User: The target is an HMA domain-containing protein from Pseudomonadota: MQLFTVQGMTCGHCVRAVTQAIKHEDPAAEVQVELASKEVKVESTLSAEHIIRLMGEEGYQAQLA

The starting antibody Fv, numbered sequentially along each chain, is: VH: QVQLVQSGAEVKKPGSSVKVSCKASGGSLRVRRRSWVRQAPGQGLEWMGWIHIIIIYANYAQKFQGRVIITADESSNTAYMELNSLKSEDTAVYYCAKLPLGFGADDDVPNELRRDIWGQGTMVTVSS VL: DIVLTQTPLSLPVSLGDQASISCRSSQSVVNSNGYSIFHWYLQKPGQSPKLLIYKESNRASGVPDRFSGSGSGTDFTLKISRVEAEDLGVYFCSQISYDFRVTFGAGTKLELK

Here is the predicted structure of the unmutated complex.
């Protein structure tokens, strides 16, 4: 399980966009987004660097916590 | 390298509608959020809205709310902008664009994600 | 939506001059719903706009170091230390809000005297 802190994530469509981006690359991934704390938890075979790039493509700057 | 290719120029009468297409092709970068920006001759840029082509969620500028409809077809990687009830002041070049998105600092965002991509523009002329 | 006010709207210069363009936001870049990010674009004659400065002060790829951006809050500035012929065109400030809503300033035309 990998935990990311994400800047600028404040909206419901943001959750859908991030979740879709990760699951598109790894359909078996589990993604949990916590808007209040601006955190994303990911269970996936994708590397942390790859997940950060995917969130960046959606407009969100992420860092591994 | 990904490109945004738009449909051709159109001449329209007042009161009609126009629908402009924008297809992303080439390169490996997906252009998931596509903005529409227009520019009347000799004037500035106006953002009209964007669509996320995968989750099918559109966001519109206040000025165009109620007159613009932005849609997408994910399978063809194409976004569409339809502007209704055309007036002469709607005469403009309509651009499809990937605009840089990103909150927070800094230089760590890869250059590809910071890069803007603009379609070639579509001239729409509204005249009686 | 946030309104951006650019000054001046026209900026006649001689080559080699320093140039300065201002952009003022109707709201602060930071608010209770999030914050805005500022960009600058250059549109050369007959071309699409192109990113020049992203996130207030960072030069886009290939942009010479004679361009600098600064500002915070509601006031943002673009400076060109020594204007060259390829710098002529229209400069737009732009902001992107927390919900990715975009506005542009009206533009500043940099032109020869």
């Amino acid at each position: 399980m990998q935990l990311f802190t994400v800047q600028g994530m404040t909206c419901g469509h943001c959750v859908r966009a991030v979740t879709q981006a990760i699951k598109h690359e790894d359909p078996a991934a589990e993604v949990q987004v916590e808007l209040a704390s601006k955190e994303v938890k990911v269970e996936s075979t994708l590397s942390a660097e790859h997940i950060i790039r995917l969130m960046g493509e959606e407009g969100y700057q992420a860092q591994l916590a | 390298q990904v490109q945004l290719v738009q449909s051709g120029a159109e001449v329209k009468k007042p009161g009609s509608s126009v629908k402009v297409s924008c297809k992303a092709s080439g390169g490996s970068l997906r252009v998931r959020r596509r903005s529409w920006v227009r520019q009347a001759p000799g004037q500035g840029l106006e953002w009209m809205g964007w669509i996320h082509i995968i989750i099918i969620y559109a966001n519109y500028a206040q000025k165009f709310q109620g007159r613009v409809i932005i849609t997408a077809d994910e399978s063809s990687n194409t976004a569409y902008m339809e502007l209704n009830s055309l007036k002469s002041e709607d005469t403009a070049v309509y651009y499809c664009a990937k605009l840089p998105l990103g909150f927070g600092a800094d230089d760590d965002v890869p250059n590809e994600l910071r890069r803007d991509i603009w379609g070639q523009g579509t001239m729409v002329t509204v005249s009686s | 939506d946030i309104v951006l006010t650019q000054t001046p709207l026209s900026l006649p210069v001689s080559l080699g001059d320093q140039a300065s363009i201002s952009c003022r936001s109707s709201q602060s870049v930071v608010n209770s719903n999030g914050y805005s990010i500022f960009h600058w674009y250059l549109q050369k004659p007959g071309q699409s706009p192109k990113l020049l400065i992203y996130k207030e002060s960072n030069r886009a790829s290939g942009v010479p170091d004679r361009f600098s951006g600064s500002g915070s809050g509601t006031d943002f500035t673009l400076k060109i230390s020594r204007v060259e012929a390829e710098d002529l065109g229209v400069y737009f400030c732009s902001q992107i809000s927390y919900d990715f809503r975009v506005t542009f300033g009206a533009g500043t035309k940099l032109e020869l005297k």

Reply: Every structure and shift in binding discussed here is computed rather than measured.

User: The first trial combines heavy-chain I54L and G102Y. Is this a stronger or weaker binder than the start?

Reply: Much stronger, by prediction. Heavy-chain L54 keeps the isoleucine's contact with target Q20 and also reaches H24. In CDR-H3, G102 only grazes target G59, whereas tyrosine rests against G56 and Q61. Heavy-chain R32 also gains a hydrogen bond to the backbone of target L54. Burying more surface probably helps, though neither change is tested alone. Both carry forward.

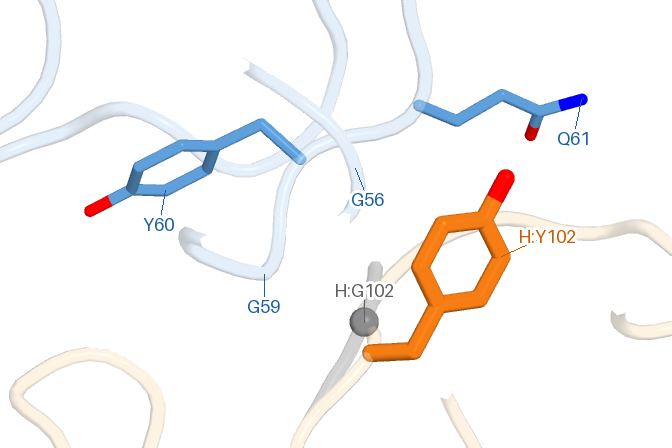
Heavy-chain G102Y beside target G56, G59, Y60 and Q61, with the old side chain gray, the new one orange and target residues blue. Here and below, any dashes link polar atoms that lie close in one sampled model; the text goes by what most predictions agree on, which may be fewer bonds.

User: Does heavy-chain L101E with D106N retain, exceed or fall short of the binding of the best design so far?

Reply: It is predicted to retain it. Like leucine, heavy-chain E101 only skims the target. N106 loses the aspartate's hydrogen bond to target Q61, which suggests that bond is dispensable here. Neither change is kept.

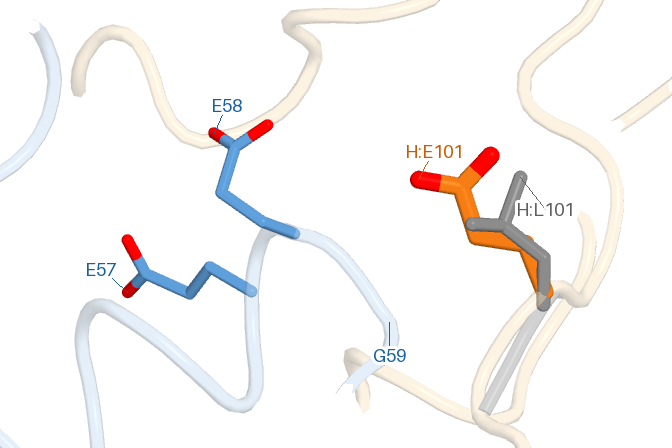
Heavy-chain L101E near target E57, E58 and G59.

User: Suppose someone swaps in heavy-chain A105P and light-chain N33H. Is that an upgrade?

Reply: No, the prediction is more of a wash. Proline, which lacks a backbone NH, gives up the alanine's backbone hydrogen bond to target Q61. Light-chain position 33 has no lasting contact either way. Both changes are dropped.

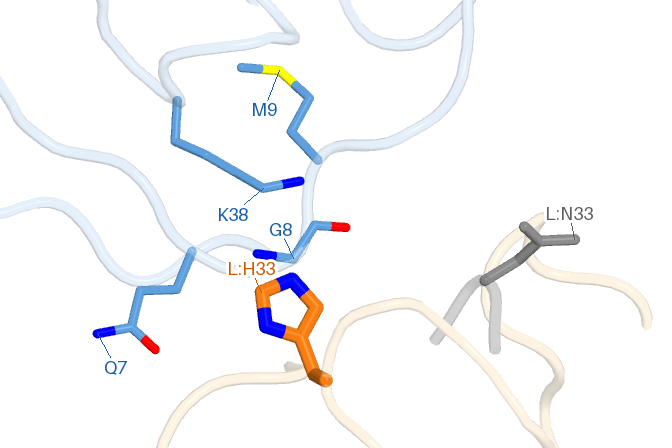
Light-chain N33H with target Q7, G8, M9 and K38, the old binder overlaid on the new pose.

User: How does predicted affinity respond to heavy-chain R30L?

Reply: Predicted affinity rises. Both side chains at this CDR-H1 position lie against target H24, and heavy-chain R32 now also meets target A21. A compact, nonpolar leucine may suit the histidine ring better than a flexible, charged arginine does. R30L joins the best design so far.

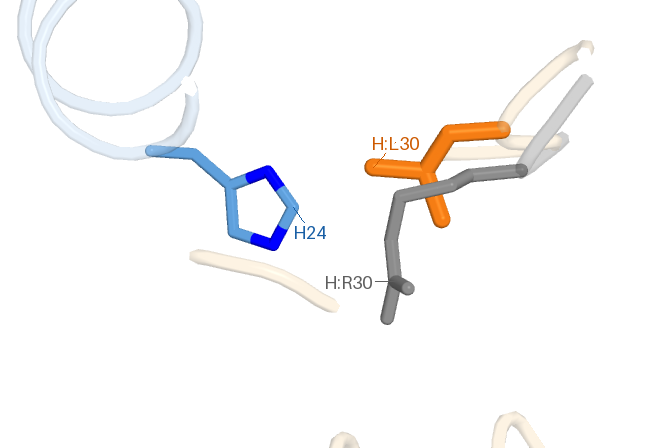
Heavy-chain R30L beside target H24.

User: Could heavy-chain I55A give a tighter hold?

Reply: No, the modelled hold is far looser. This CDR-H2 isoleucine spans H13, R16, A17 and Q20 along a target helix. Alanine reaches only R16 and is probably too small to cover that surface. Isoleucine stays.

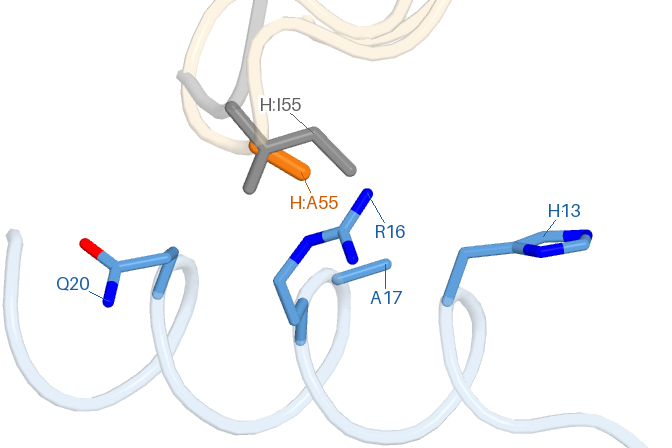
Heavy-chain I55A with target H13, R16, A17 and Q20.

User: Is the variant with heavy-chain H52A and L54S a stronger or weaker binder?

Reply: Far weaker, as computed, so it is discarded. Heavy-chain H52 contacts target A17 and hydrogen-bonds to E58, while heavy-chain L54 covers target Q20 and H24. Smaller side chains plausibly forfeit that fit, but the variant cannot be placed reliably, so its contacts are unknown.

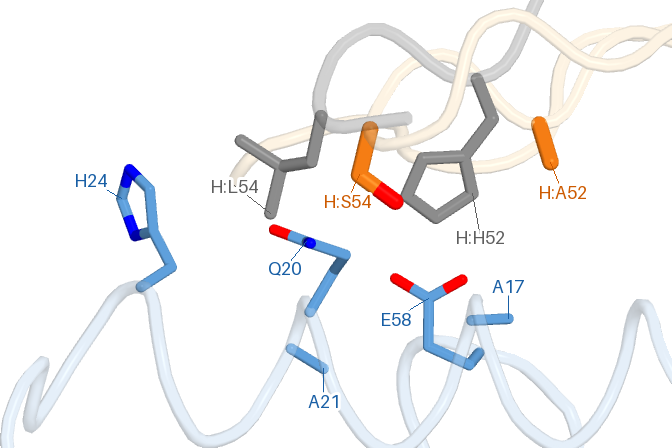
Heavy-chain L54S and H52A with target A17, Q20, A21, H24 and E58.

User: Does heavy-chain R33E with Y102W match, exceed or fall short of the best design so far?

Reply: Its predicted binding falls far short. Heavy-chain R33 forms a salt bridge with target E58, which a glutamate would likely repel. Tryptophan may also fit poorly where the tyrosine now lies across target G56, G59, Y60 and Q61. No dependable structure emerges to support either idea, and neither change stays.

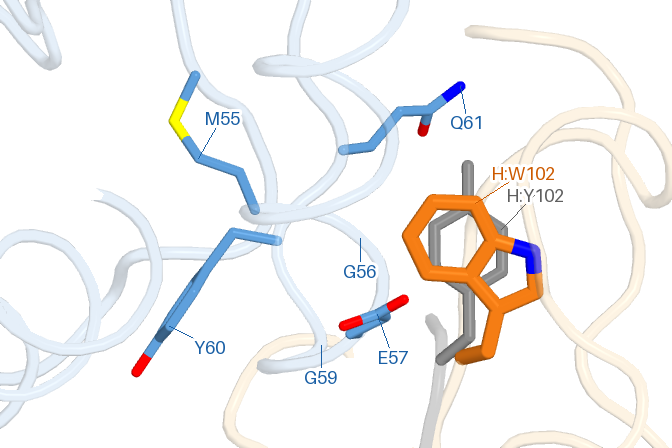
Heavy-chain Y102W with target M55, G56, E57, G59, Y60 and Q61.

User: Would heavy-chain R32Y plus light-chain Y35N be an upgrade?

Reply: No, a large predicted downgrade. Heavy-chain R32 makes salt bridges to target E57 and E58, touches A21 and hydrogen-bonds to the target's L54 backbone. Tyrosine merely brushes E57, and the antibody shifts on the target. Light-chain position 35 goes from no stable contact to grazing target Q7, so losing the arginine is the likelier cause. The pair is dropped.

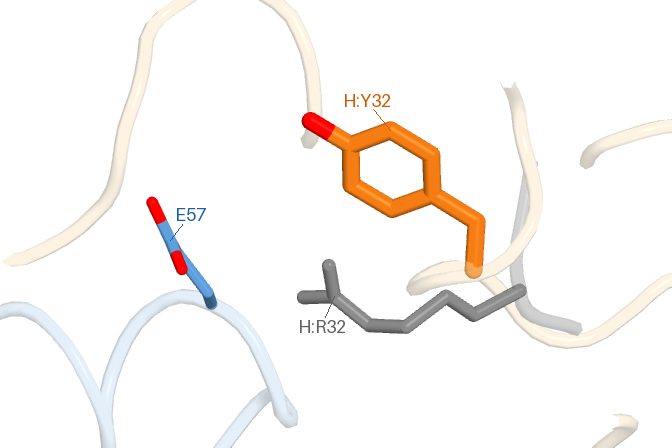
Heavy-chain R32Y near target E57, the old binder overlaid on the new pose.

User: What happens to affinity with heavy-chain Y102F and light-chain Y35N?

Reply: Predicted affinity falls. Phenylalanine keeps the tyrosine's contacts with target G56 and Q61 but loses G59 and Y60. Light-chain position 35 has no consistent contact before or after. The hydroxyl may help seat heavy-chain Y102, though this trial does not isolate it. Both tyrosines stay.

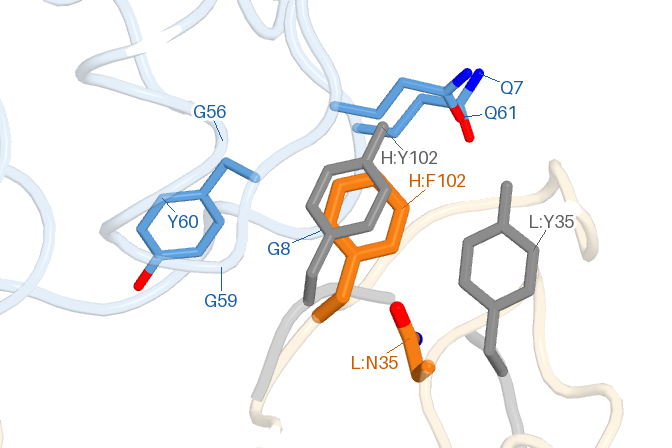
Heavy-chain Y102F and light-chain Y35N with target Q7, G8, G56, G59, Y60 and Q61.

User: Could heavy-chain R32W with D106E tighten the hold?

Reply: No, a looser hold is expected. Tryptophan leans on target H24 in place of the arginine's salt bridges and backbone hydrogen bond. Heavy-chain E106 preserves the hydrogen bond to target Q61, so the lost charge pairing seems the better explanation. Neither change is kept.

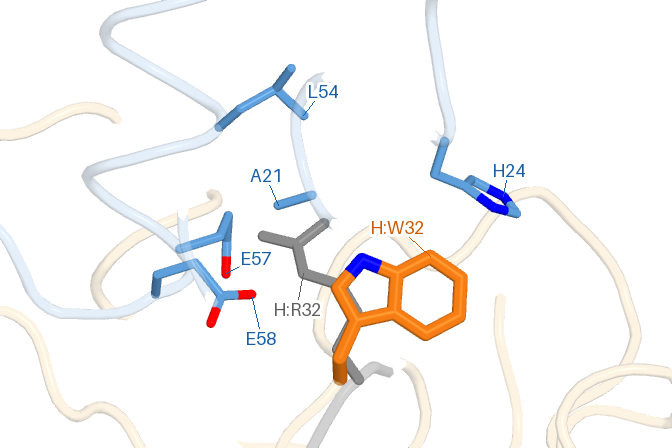
Heavy-chain R32W with target A21, H24, L54, E57 and E58.

User: Do heavy-chain R32I and I55R make a stronger or weaker binder?

Reply: A much weaker one in the prediction, and it is set aside. Isoleucine cannot replace the salt bridges to target E57 and E58, and the new arginine could bring positive charge near target R16, where heavy-chain I55 sits. This is chemical inference, since the variant has no trustworthy placement.

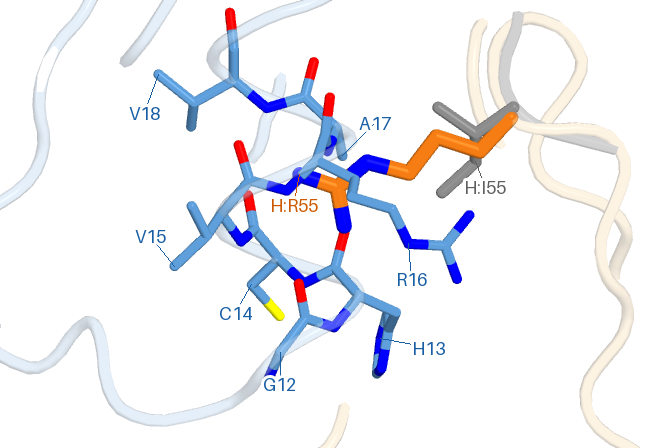
Heavy-chain I55R with target G12 through V18, the variant overlaid on the earlier design's pose.

User: Does heavy-chain L113D retain, exceed or fall short of the binding of the best design so far?

Reply: It falls far short in predicted binding. The CDR-H3 leucine rests on target G56 and E57. Aspartate touches only E57, putting like charges together, which is probably unfavorable. Heavy-chain Y102 also loses contact with target Y60 and Q61. Leucine stays.

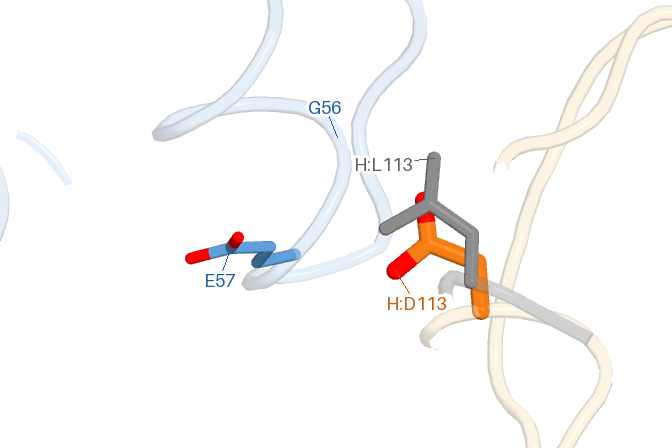
Heavy-chain L113D beside target G56 and E57.

User: Suppose heavy-chain H52Y goes in. Is that an upgrade?

Reply: No, a steep computed downgrade. Tyrosine still contacts target A17 and E58, but hydrogen-bonds to the A17 backbone instead of E58. Heavy-chain R33 loses its salt bridge to target E58, and heavy-chain R32 loses target A21 and L54 while gaining a salt bridge to E25. The larger ring seems to disturb both arginines, and histidine stays.

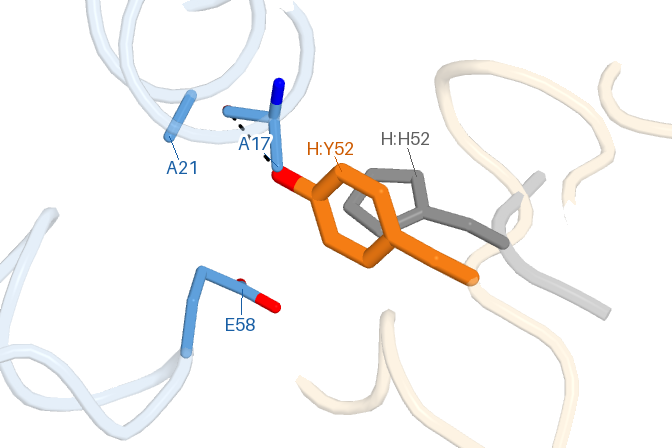
Heavy-chain H52Y with target A17, A21 and E58.

User: Describe the effect on affinity of heavy-chain R33I with D106S.

Reply: Predicted affinity falls sharply. Isoleucine trades the salt bridge for a faint touch on target E58, and serine lets go of target Q61. Because the earlier D106N variant loses the Q61 hydrogen bond without evident cost, R33I is the likelier cause. Both changes are dropped.

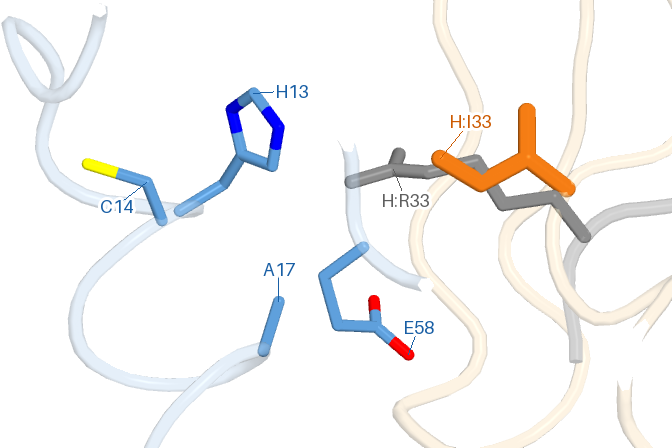
Heavy-chain R33I with target H13, C14, A17 and E58.

User: Could heavy-chain L101V and Y102G give a tighter hold?

Reply: No, the predicted hold loosens. Valine sits more closely on target G59 than leucine does, but glycine gives up the tyrosine's contacts with target G56, Y60 and Q61. The valine apparently cannot make up for the missing ring, and neither change stays.

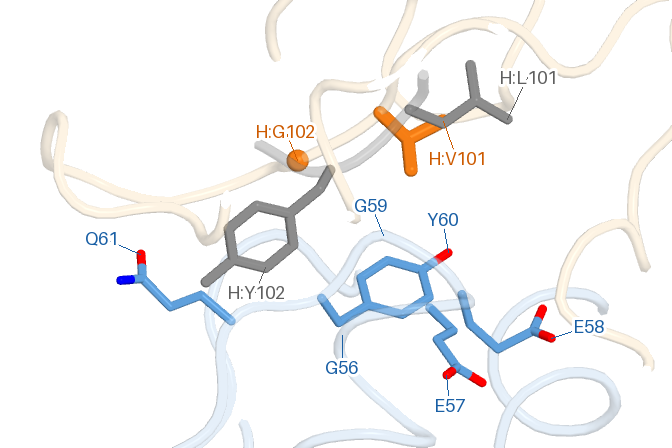
Heavy-chain Y102G and L101V with target G56 through Q61.

User: Is the heavy-chain I55V variant stronger or weaker?

Reply: Much weaker, by prediction. Valine keeps target R16 and Q20 but loses H13 and A17. It is only one carbon smaller, which suggests that isoleucine's full reach matters. The change is not kept.

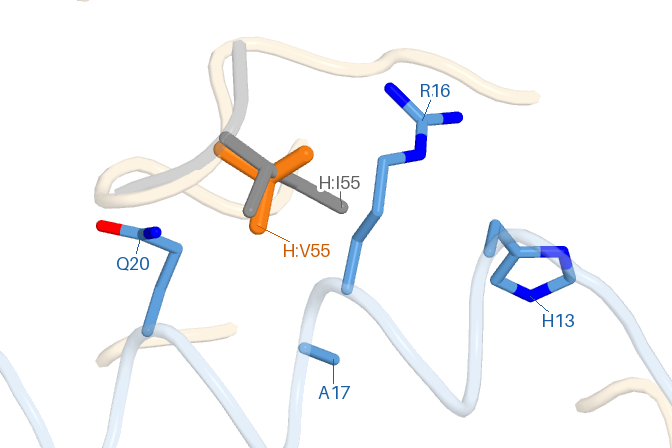
Heavy-chain I55V with target H13, R16, A17 and Q20.

User: Which design is best overall?

Reply: The one carrying heavy-chain R30L, I54L and G102Y. It is predicted to bind far better than the start, with moderate confidence in its modelled interface.

Its sequence is: VH: QVQLVQSGAEVKKPGSSVKVSCKASGGSLLVRRRSWVRQAPGQGLEWMGWIHILIIYANYAQKFQGRVIITADESSNTAYMELNSLKSEDTAVYYCAKLPLYFGADDDVPNELRRDIWGQGTMVTVSS VL: DIVLTQTPLSLPVSLGDQASISCRSSQSVVNSNGYSIFHWYLQKPGQSPKLLIYKESNRASGVPDRFSGSGSGTDFTLKISRVEAEDLGVYFCSQISYDFRVTFGAGTKLELK

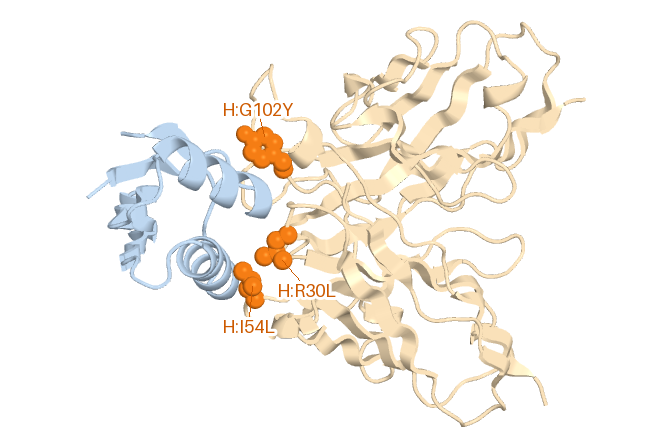
The final complex, with the target pale blue, the binder pale orange and side chains that differ from the start as orange spheres.

User: What does this target want from a binder?

Reply: The predictions favor an interface carried mainly by the heavy chain. The target's acidic E57 and E58 are best met by heavy-chain R32 and R33, with heavy-chain H52 hydrogen-bonding to E58, although the evidence for both arginines comes from paired changes.

Around that charged center, they favor closely fitting nonpolar and aromatic heavy-chain residues: I55 along the target helix from H13 to Q20, L30 and L54 at target H24, L113 at target G56 and E57, and Y102 across target G56 and the G59 to Q61 loop. Light-chain F100 also rests on that loop but is untested, while heavy-chain positions 101, 105 and 106 appear more tolerant.

The predictions argue against removing either arginine's charge, shortening heavy-chain I55, replacing heavy-chain H52 with a larger ring, stripping the ring from heavy-chain Y102, or putting an acid at heavy-chain position 113.